Mutating an Antibody Against Prefoldin Subunit Beta

The surface this antibody covers is largely helical, with leucines lying among charged and polar side chains. It belongs to prefoldin subunit beta from a Candidatus Bathyarchaeota archaeon, and the binder is an Fv, a pair of heavy and light variable domains. All structures and changes in binding described here are computed, not measured.

The target sequence is: MSQELPLQLQEKLSRLQQLQQTLESLYIQKEQAKLEAREIESTLQELSSIDENTPVYRVTGRILIKKNKVDLINELNEQRELVKVRISAIERQETKVRERATELETDLKNALSGSRESAAA

The starting antibody is: VH: QVQLVQSGAEVKKPGASVKVSCKASGYTFALYTIHWVRQAPGQGLEWMGYIDPYDGETKYNEKFKGKATMTSDTSASTAYMELSSLRSDDTAVYYCARRQNPFVLRSFYWGQGTTVTVSS VL: DIVMTQSPSTLSASVGDRVTITCKASQSVGLYFAWYQQKPGKAPKLLISDFNILQSGVPSRFSGSGSGTEFTLTISSLQPDDFATYFCQQNFDDPYTFGQGTKLEIK

Here is the predicted structure of the unmutated complex.
């Protein structure tokens, strides 16, 4: 790094890069969870159109296990709620990461402005 | 690799509108702002503003408020800029650009440009 | 707005020459400074970010220097491919502004 940049500012730059990488990871995790939620919703919609006497099966590895329709709906609803909780947790973490990054960038800009003003004096 | 591919050249009459598209690939579209820059014939570069695809927030250079409208479609990884009430002095090449890093590195990855010609 | 003033506006030089282009900002921009090369009909190409960081694939004959409000692009031994227009840019504060350009022409 340039010898003209103080070590404290270099540390802030490194932290900003790390926060960006974290934000990318969180966004990917959130999008994967949203896909899971849509898949659960689609399955619930399909189940709602199937009459009570139609056999329903869950794939478990290489075998199909017959399931009670009502129990499967209850299981899917529970999974949907867990996915919603996970999405909310990721969103809260995204907010914290964005706030921290904004704070660090503001500090960096202020330090660079103050440093240049001091050097000029 | 990061790529921004813009829509093709447009020829318009005064008073018309034009909408330029900028399709992004090679990165997480929602996490980086898309900036728009114009270059009139024989002139320098002018920053017009940006859109943040994460929440749709825009910021415009005061010179282009009311002229330019920036939008995005995250599902298509595409940003748009619409120019309204075109005049002959809106003839320019319009570039979309993404920042190299939203917080630290301040340089841009550029689209190939879209030529908009406004003539009677 | 931060005004970026380049000098010279036009520069005539021969292959092998050392050339220098200067850009002055109306206030300090620190690290938030870049140099671009633009050939006719092409988008600008980033040469140097963060005032002195050479981009991947850019020949080592290009260098950036400066601090605060005054920045310099140097080409140590001009090659035929280097005849183009060069722009500086600040991205410290909105609106992000560019210099007016320096056209580097063959002598």
């Amino acid at each position: 790094m340039s010898q003209e940049l103080p070590l404290q500012l270099q540390e802030k730059l490194s932290r900003l890069q790390q926060l960006q990488q974290t934000l990318e990871s969180l966004y990917i995790q959130k999008e994967q969870a949203k896909l899971e939620a849509r898949e659960i919703e689609s399955t619930l919609q399909e189940l709602s159109s199937i009459d009570e006497n139609t056999p329903v099966y869950r794939v478990t590895g290489r075998i199909l296990i017959k399931k009670n329709k009502v129990d499967l709906i209850n299981e899917l609803n529970e999974q949907r709620e867990l996915v919603k909780v996970r999405i909310s947790a990721i969103e809260r973490q995204e907010t914290k990461v964005r706030e921290r990054a904004t704070e660090l960038e503001t500090d960096l800009k202020n330090a660079l402005s103050g440093s240049r003003e001091s050097a000029a004096a | 690799q990061v790529q921004l591919v813009q829509s093709g050249a447009e020829v318009k009459k005064p008073g018309a509108s034009v909408k330029v598209s900028c399709k992004a690939s090679g990165y997480t579209f929602a996490l980086y702002t898309i900036h728009w820059v114009r270059q009139a014939p024989g002139q320098g570069l002018e920053w017009m503003g940006y859109i943040d695809p994460y929440d749709g927030e825009t910021k415009y250079n005061e010179k282009f408020k009311g002229k330019a409208t920036m939008t995005s479609d995250t599902s298509a990884s595409t940003a748009y800029m619409e120019l309204s009430s075109l005049r002959s002095d809106d003839t320019a090449v319009y570039y979309c650009a993404r920042r190299q890093n939203p917080f630290v590195l301040r340089s841009f990855y550029w689209g190939q440009g879209t030529t908009v010609t406004v003539s009677s | 707005d931060i005004v970026m003033t380049q000098s010279p506006s036009t520069l005539s030089a021969s292959v092998g020459d050392r050339v220098t282009i200067t850009c002055k900002a109306s206030q300090s921009v620190g690290l938030y400074f870049a140099w671009y090369q633009q050939k006719p009909g092409k988008a600008p190409k980033l040469l140097i970010s963060d005032f002195n960081i050479l981009q991947s694939g850019v020949p080592s004959r290009f260098s950036g220097s400066g601090s605060g409000t005054e920045f310099t692009l140097t080409i140590s031994s001009l090659q035929p491919d280097d005849f183009a227009t060069y722009f500086c840019q600040q991205n410290f504060d909105d609106p992000y502004t560019f210099g007016q350009g320096t056209k580097l022409e063959i002598k």

Binder residues carry the prefix H: or L: for the heavy or light chain and are numbered sequentially along each, while target residues have no prefix. At the start, the heavy chain covers the region around Gln20, Leu23 and Tyr27 and reaches across to Glu94 and Arg98. The light chain lies over Lys109 and Leu112. Each mutant is made from and compared with the baseline, the best design so far.

The first mutant, L:Ile53Lys + L:Phe92Trp, gives a large predicted decrease in binding. In the baseline, L:Phe92 of CDR-L3 rests against Lys109 and forms a backbone hydrogen bond with it, while L:Ile53 of CDR-L2 has no lasting contact. The mutant cannot be placed reliably on the target, and the effect of the added charge cannot be separated from that of the larger ring.

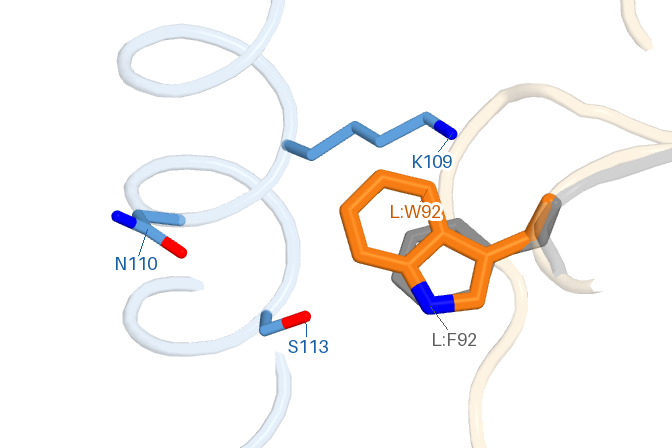
L:Phe92Trp is overlaid on the baseline pose near Lys109, Asn110 and Ser113, with the old side chain gray, the new one orange and target residues blue. Only one of the repeated predictions is pictured each time, with dashes for its possible hydrogen bonds; the description keeps to bonds found in a majority of the models.

L:Tyr32Phe is predicted to bind far more loosely than the baseline. This CDR-L1 tyrosine lies against Lys109 and Leu112, and without its hydroxyl the model finds no dependable binding arrangement. The hydroxyl has no identified hydrogen bond to the target, so the contacts do not explain the loss in this design.

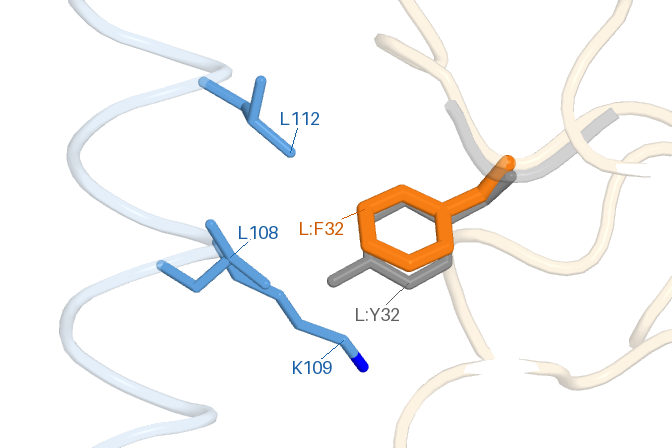
L:Tyr32Phe is overlaid on the baseline pose beside Leu108, Lys109 and Leu112.

With H:Tyr54Ser, binding is expected to fall sharply. The tyrosine, in CDR-H2, hydrogen bonds to Glu94 and leans on Arg98, whereas the mutant has no well-defined position on the target. Serine keeps a hydroxyl, but is probably too short to reach the same partners.

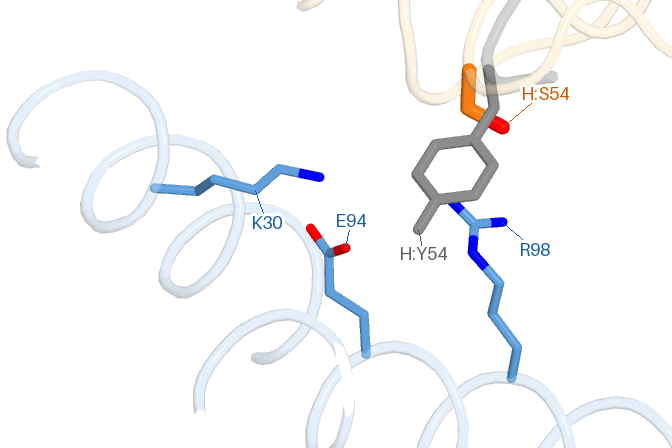
H:Tyr54Ser is shown with Lys30, Glu94 and Arg98.

H:Leu31Tyr is computed to be strongly unfavorable for binding. The CDR-H1 leucine nestles against Leu23, Glu24 and Tyr27, and no convincing complex emerges once it is replaced. A long, rigid aromatic group may fit poorly where a branched aliphatic one sat.

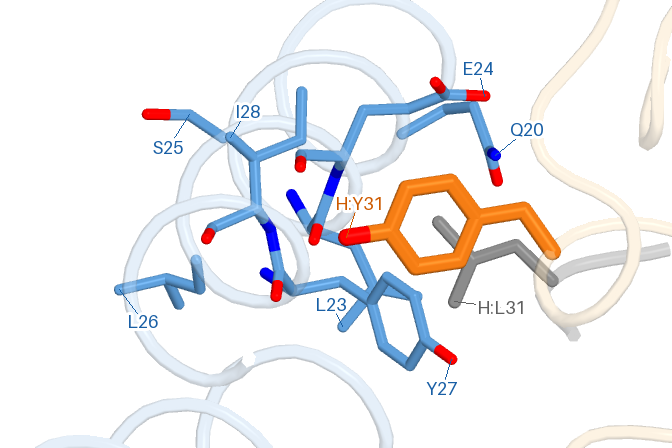
H:Leu31Tyr is overlaid on the baseline pose near Gln20, Leu23, Glu24 and Tyr27.

Carrying H:Pro102Ile, the binder is greatly improved in predicted binding. Proline at this CDR-H3 position touches only Gln20. Isoleucine keeps that contact, extends to Leu23 and Glu24, and adds a backbone hydrogen bond to Gln20. Unlike proline, it has a backbone NH and no ring restraining the main chain, so the gain plausibly comes from both backbone fit and wider nonpolar packing. This mutant becomes the baseline.

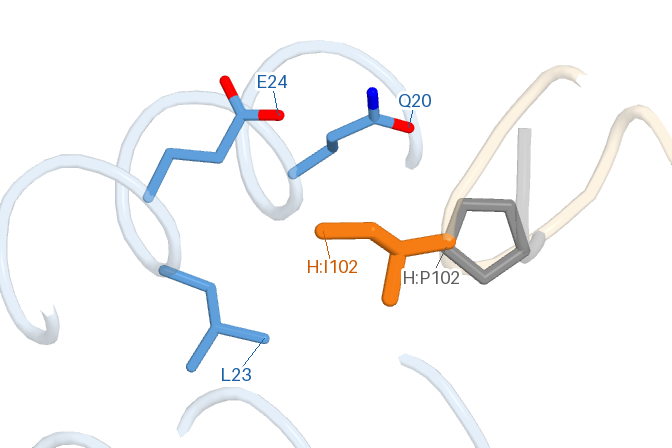
H:Pro102Ile is shown with Gln20, Leu23 and Glu24.

The sequence containing H:Thr33Ser + L:Tyr32Phe is modelled as binding much more loosely. H:Thr33, in CDR-H1, makes no persistent contact, while L:Tyr32 still meets Lys109 and Leu112. The mutant's placement is uncertain. The earlier result makes L:Tyr32Phe a suspect, but an effect of the serine cannot be excluded.

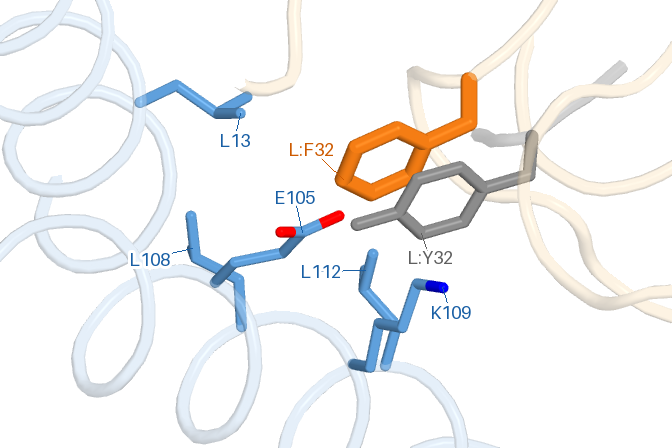
L:Tyr32Phe is shown with Leu13, Glu105, Leu108, Lys109 and Leu112.

For L:Tyr32Phe + L:Phe33Leu, the predicted change is a large decrease in binding. The pair alters both the ring that meets Lys109 and Leu112 and its CDR-L1 neighbor, which does not steadily touch the target. No trustworthy pose results, so there are no new contacts from which to apportion the loss.

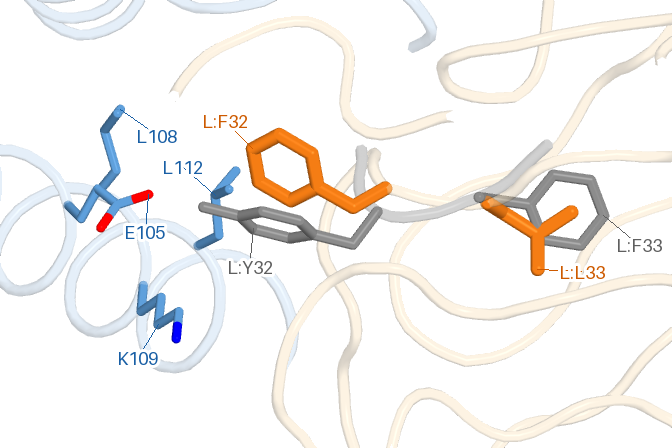
L:Tyr32Phe + L:Phe33Leu is shown with Glu105, Leu108, Lys109 and Leu112.

H:Tyr54Glu + H:Val104Met is, by prediction, probably a looser binder than the baseline. Glutamate forms a salt bridge with Arg98 but gives up the tyrosine's packing there and its hydrogen bond to Glu94. In CDR-H3, methionine retains the valine's contacts with Leu13 and Leu16 and also reaches Glu105 and Leu108. Elsewhere, the salt bridge from L:Asp93 to Lys109 disappears. The new contacts apparently fail to repay those lost, though neither mutation can be blamed alone.

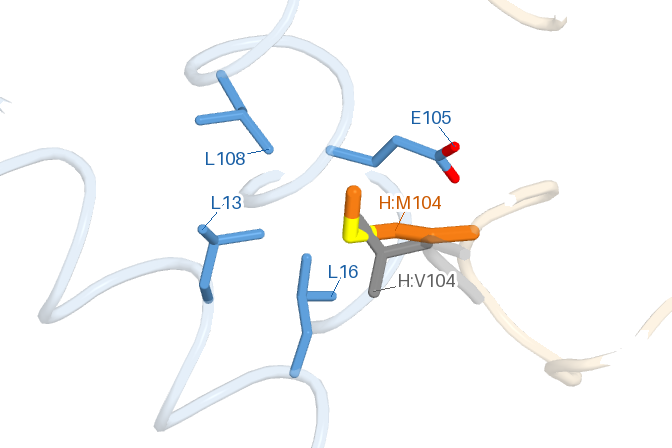
H:Val104Met is shown with Leu13, Leu16, Glu105 and Leu108.

With L:Phe33Leu alone, binding is expected to decrease. Neither side chain engages the target steadily, yet H:Val104 loses Leu13, and H:Arg106 loses its salt bridge with Glu105 while also escaping the like charge of Lys109. The phenylalanine may therefore help position the binding loops. The drop is smaller than for L:Tyr32Phe + L:Phe33Leu, suggesting that removing the hydroxyl has its own cost on this baseline.

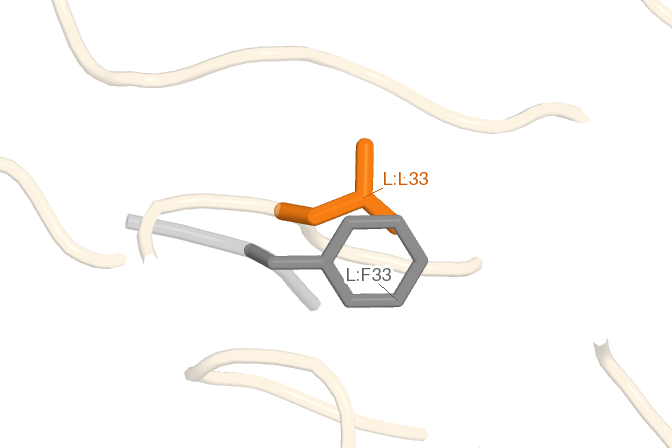
L:Phe33Leu is shown with no target residue near enough to be drawn.

L:Asn52Gly + L:Phe92Trp is computed to be favorable for binding. Tryptophan preserves the backbone hydrogen bond and packing at Lys109, and its larger ring also covers Leu112 and Ser113. In CDR-L2, the asparagine had no regular partner and glycine only grazes Ser2, but neighboring L:Phe51 gains contact with Leu13 and Leu108. The salt bridge from H:Arg106 to Glu105 is lost. Glycine may let its loop settle closer while tryptophan buries more surface, although their shares are unknown. Both are carried into the new baseline, even though the same tryptophan fared badly with L:Ile53Lys in the starting design.

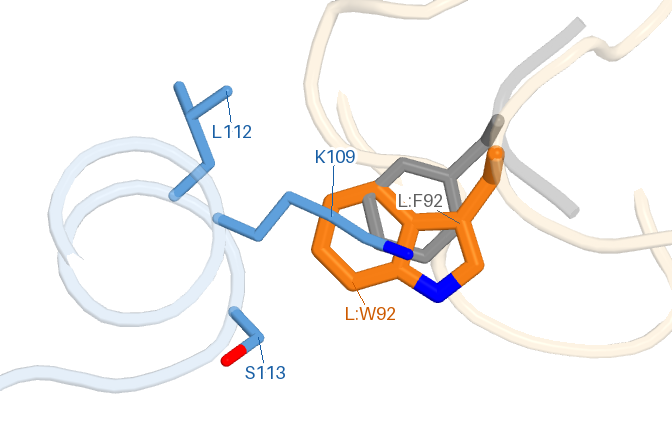
L:Phe92Trp is shown with Lys109, Leu112 and Ser113.

Carrying H:Phe103Gln + L:Leu31Asn, the binder is severely impaired in predicted binding. H:Phe103 of CDR-H3 spans Leu19, Gln20, Leu23, Val97 and Ala101, of which glutamine keeps only Ala101. In CDR-L1, leucine sits against Leu112, whereas asparagine merely brushes it and Leu5. H:Leu31 also loses Leu23. A hydrogen bond from H:Asn101 to Gln20 appears and the H:Arg106 salt bridge to Glu105 returns, but these polar gains seem a poor exchange for hydrophobic packing.

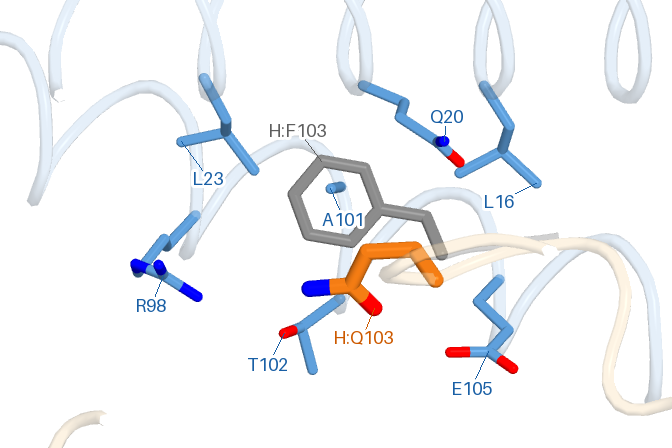
H:Phe103Gln is shown with nearby residues including Leu16, Gln20, Leu23 and Ala101.

The sequence containing H:Leu31Phe is modelled as binding more loosely. Phenylalanine meets Leu23, Glu24 and Tyr27 just as leucine does, but H:Phe103 loses touch with Val97. Taken with the earlier tyrosine mutant, this suggests that an aromatic ring here disturbs the surrounding fit.

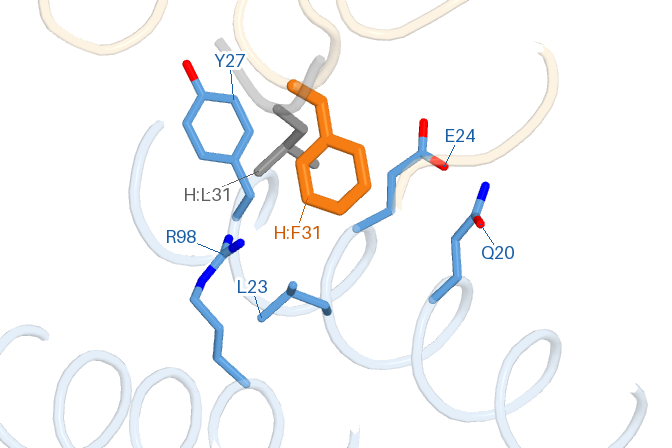
H:Leu31Phe is shown with Gln20, Leu23, Glu24, Tyr27 and Arg98.

For H:Asn101Arg + H:Val104Leu, essentially no change in binding is predicted. Where asparagine only skims Gln17 and Gln20, arginine lies along both and hydrogen bonds to Gln17. Leucine adds Leu13 and Leu108 to the valine's contact with Leu16. Beyond these CDR-H3 positions, H:Tyr54 leaves Arg98, touches Tyr27 and hydrogen bonds to Lys30. The cost of ordering longer side chains may offset the gains, but the contacts alone do not explain the tie. The baseline is retained.

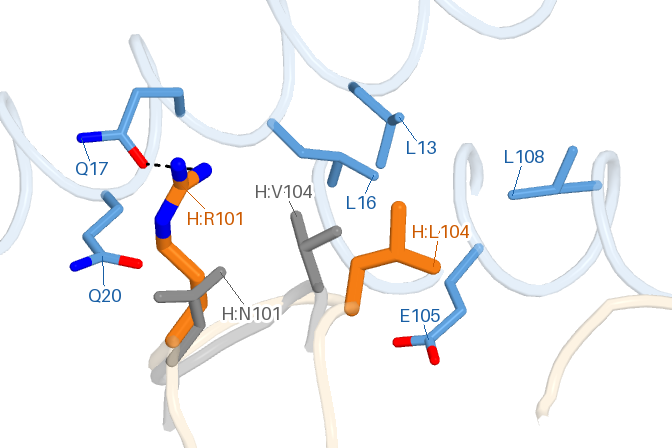
H:Asn101Arg + H:Val104Leu is shown with Leu13, Leu16, Gln17, Gln20, Glu105 and Leu108.

When L:Tyr32Phe is made on the present baseline, binding is expected to stay about level. Phenylalanine keeps the tyrosine's contacts with Lys109 and Leu112, and H:Tyr54 picks up Tyr27. Perhaps the added packing from L:Trp92 and L:Phe51 now steadies the light chain enough to tolerate a mutation that was very costly in the starting design. It is not carried forward.

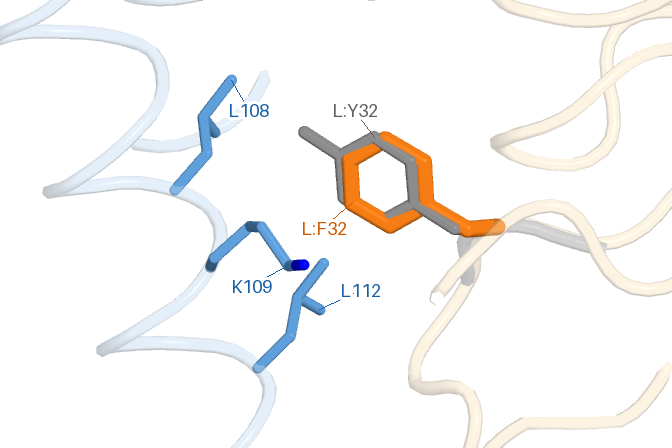
L:Tyr32Phe is shown with Leu108, Lys109 and Leu112.

The best design overall is H:Pro102Ile + L:Asn52Gly + L:Phe92Trp. It is predicted to bind far better than the starting antibody, though its modelled interface is only moderately certain.

Its sequence is: VH: QVQLVQSGAEVKKPGASVKVSCKASGYTFALYTIHWVRQAPGQGLEWMGYIDPYDGETKYNEKFKGKATMTSDTSASTAYMELSSLRSDDTAVYYCARRQNIFVLRSFYWGQGTTVTVSS VL: DIVMTQSPSTLSASVGDRVTITCKASQSVGLYFAWYQQKPGKAPKLLISDFGILQSGVPSRFSGSGSGTEFTLTISSLQPDDFATYFCQQNWDDPYTFGQGTKLEIK

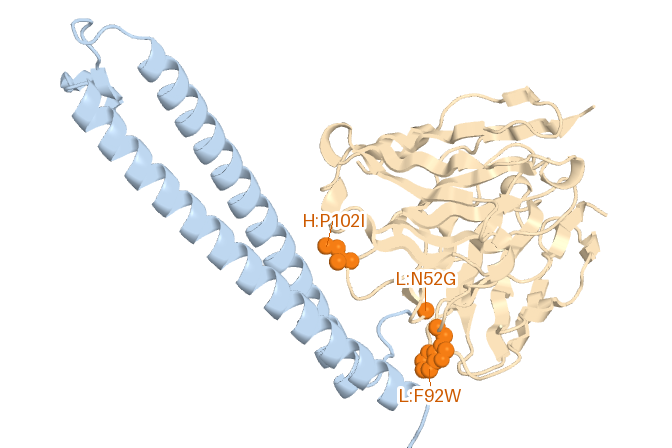
The final complex is shown with the target pale blue, the binder pale orange and the side chains that differ from the start as orange spheres.

Against this target, the predictions favor hydrophobic packing in two regions, edged by hydrogen bonds. Around Gln20, Leu23 and Tyr27, they favor leucine at H:31, isoleucine at H:102 with its backbone hydrogen bond, and phenylalanine at H:103 reaching across to Val97 and Ala101. Tyrosines supply polar links, from H:32 to Gln20 and Glu24 and from H:54 to Glu94. Around Leu108, Lys109 and Leu112, the favored arrangement has leucine at L:31, aromatic rings at L:32 and L:51, and tryptophan at L:92 together with glycine at L:52. Tyrosine is the safer ring at L:32, since phenylalanine is tolerated only in the final background.

The predictions disfavor aromatic rings at H:31, serine at H:54, polar replacements at H:103 and L:31 together, and leucine in place of L:Phe33, even though that residue has no steady target contact. Extra salt bridges or longer side chains do not reliably improve predicted binding, so each new contact should be weighed against what shifts elsewhere in the interface.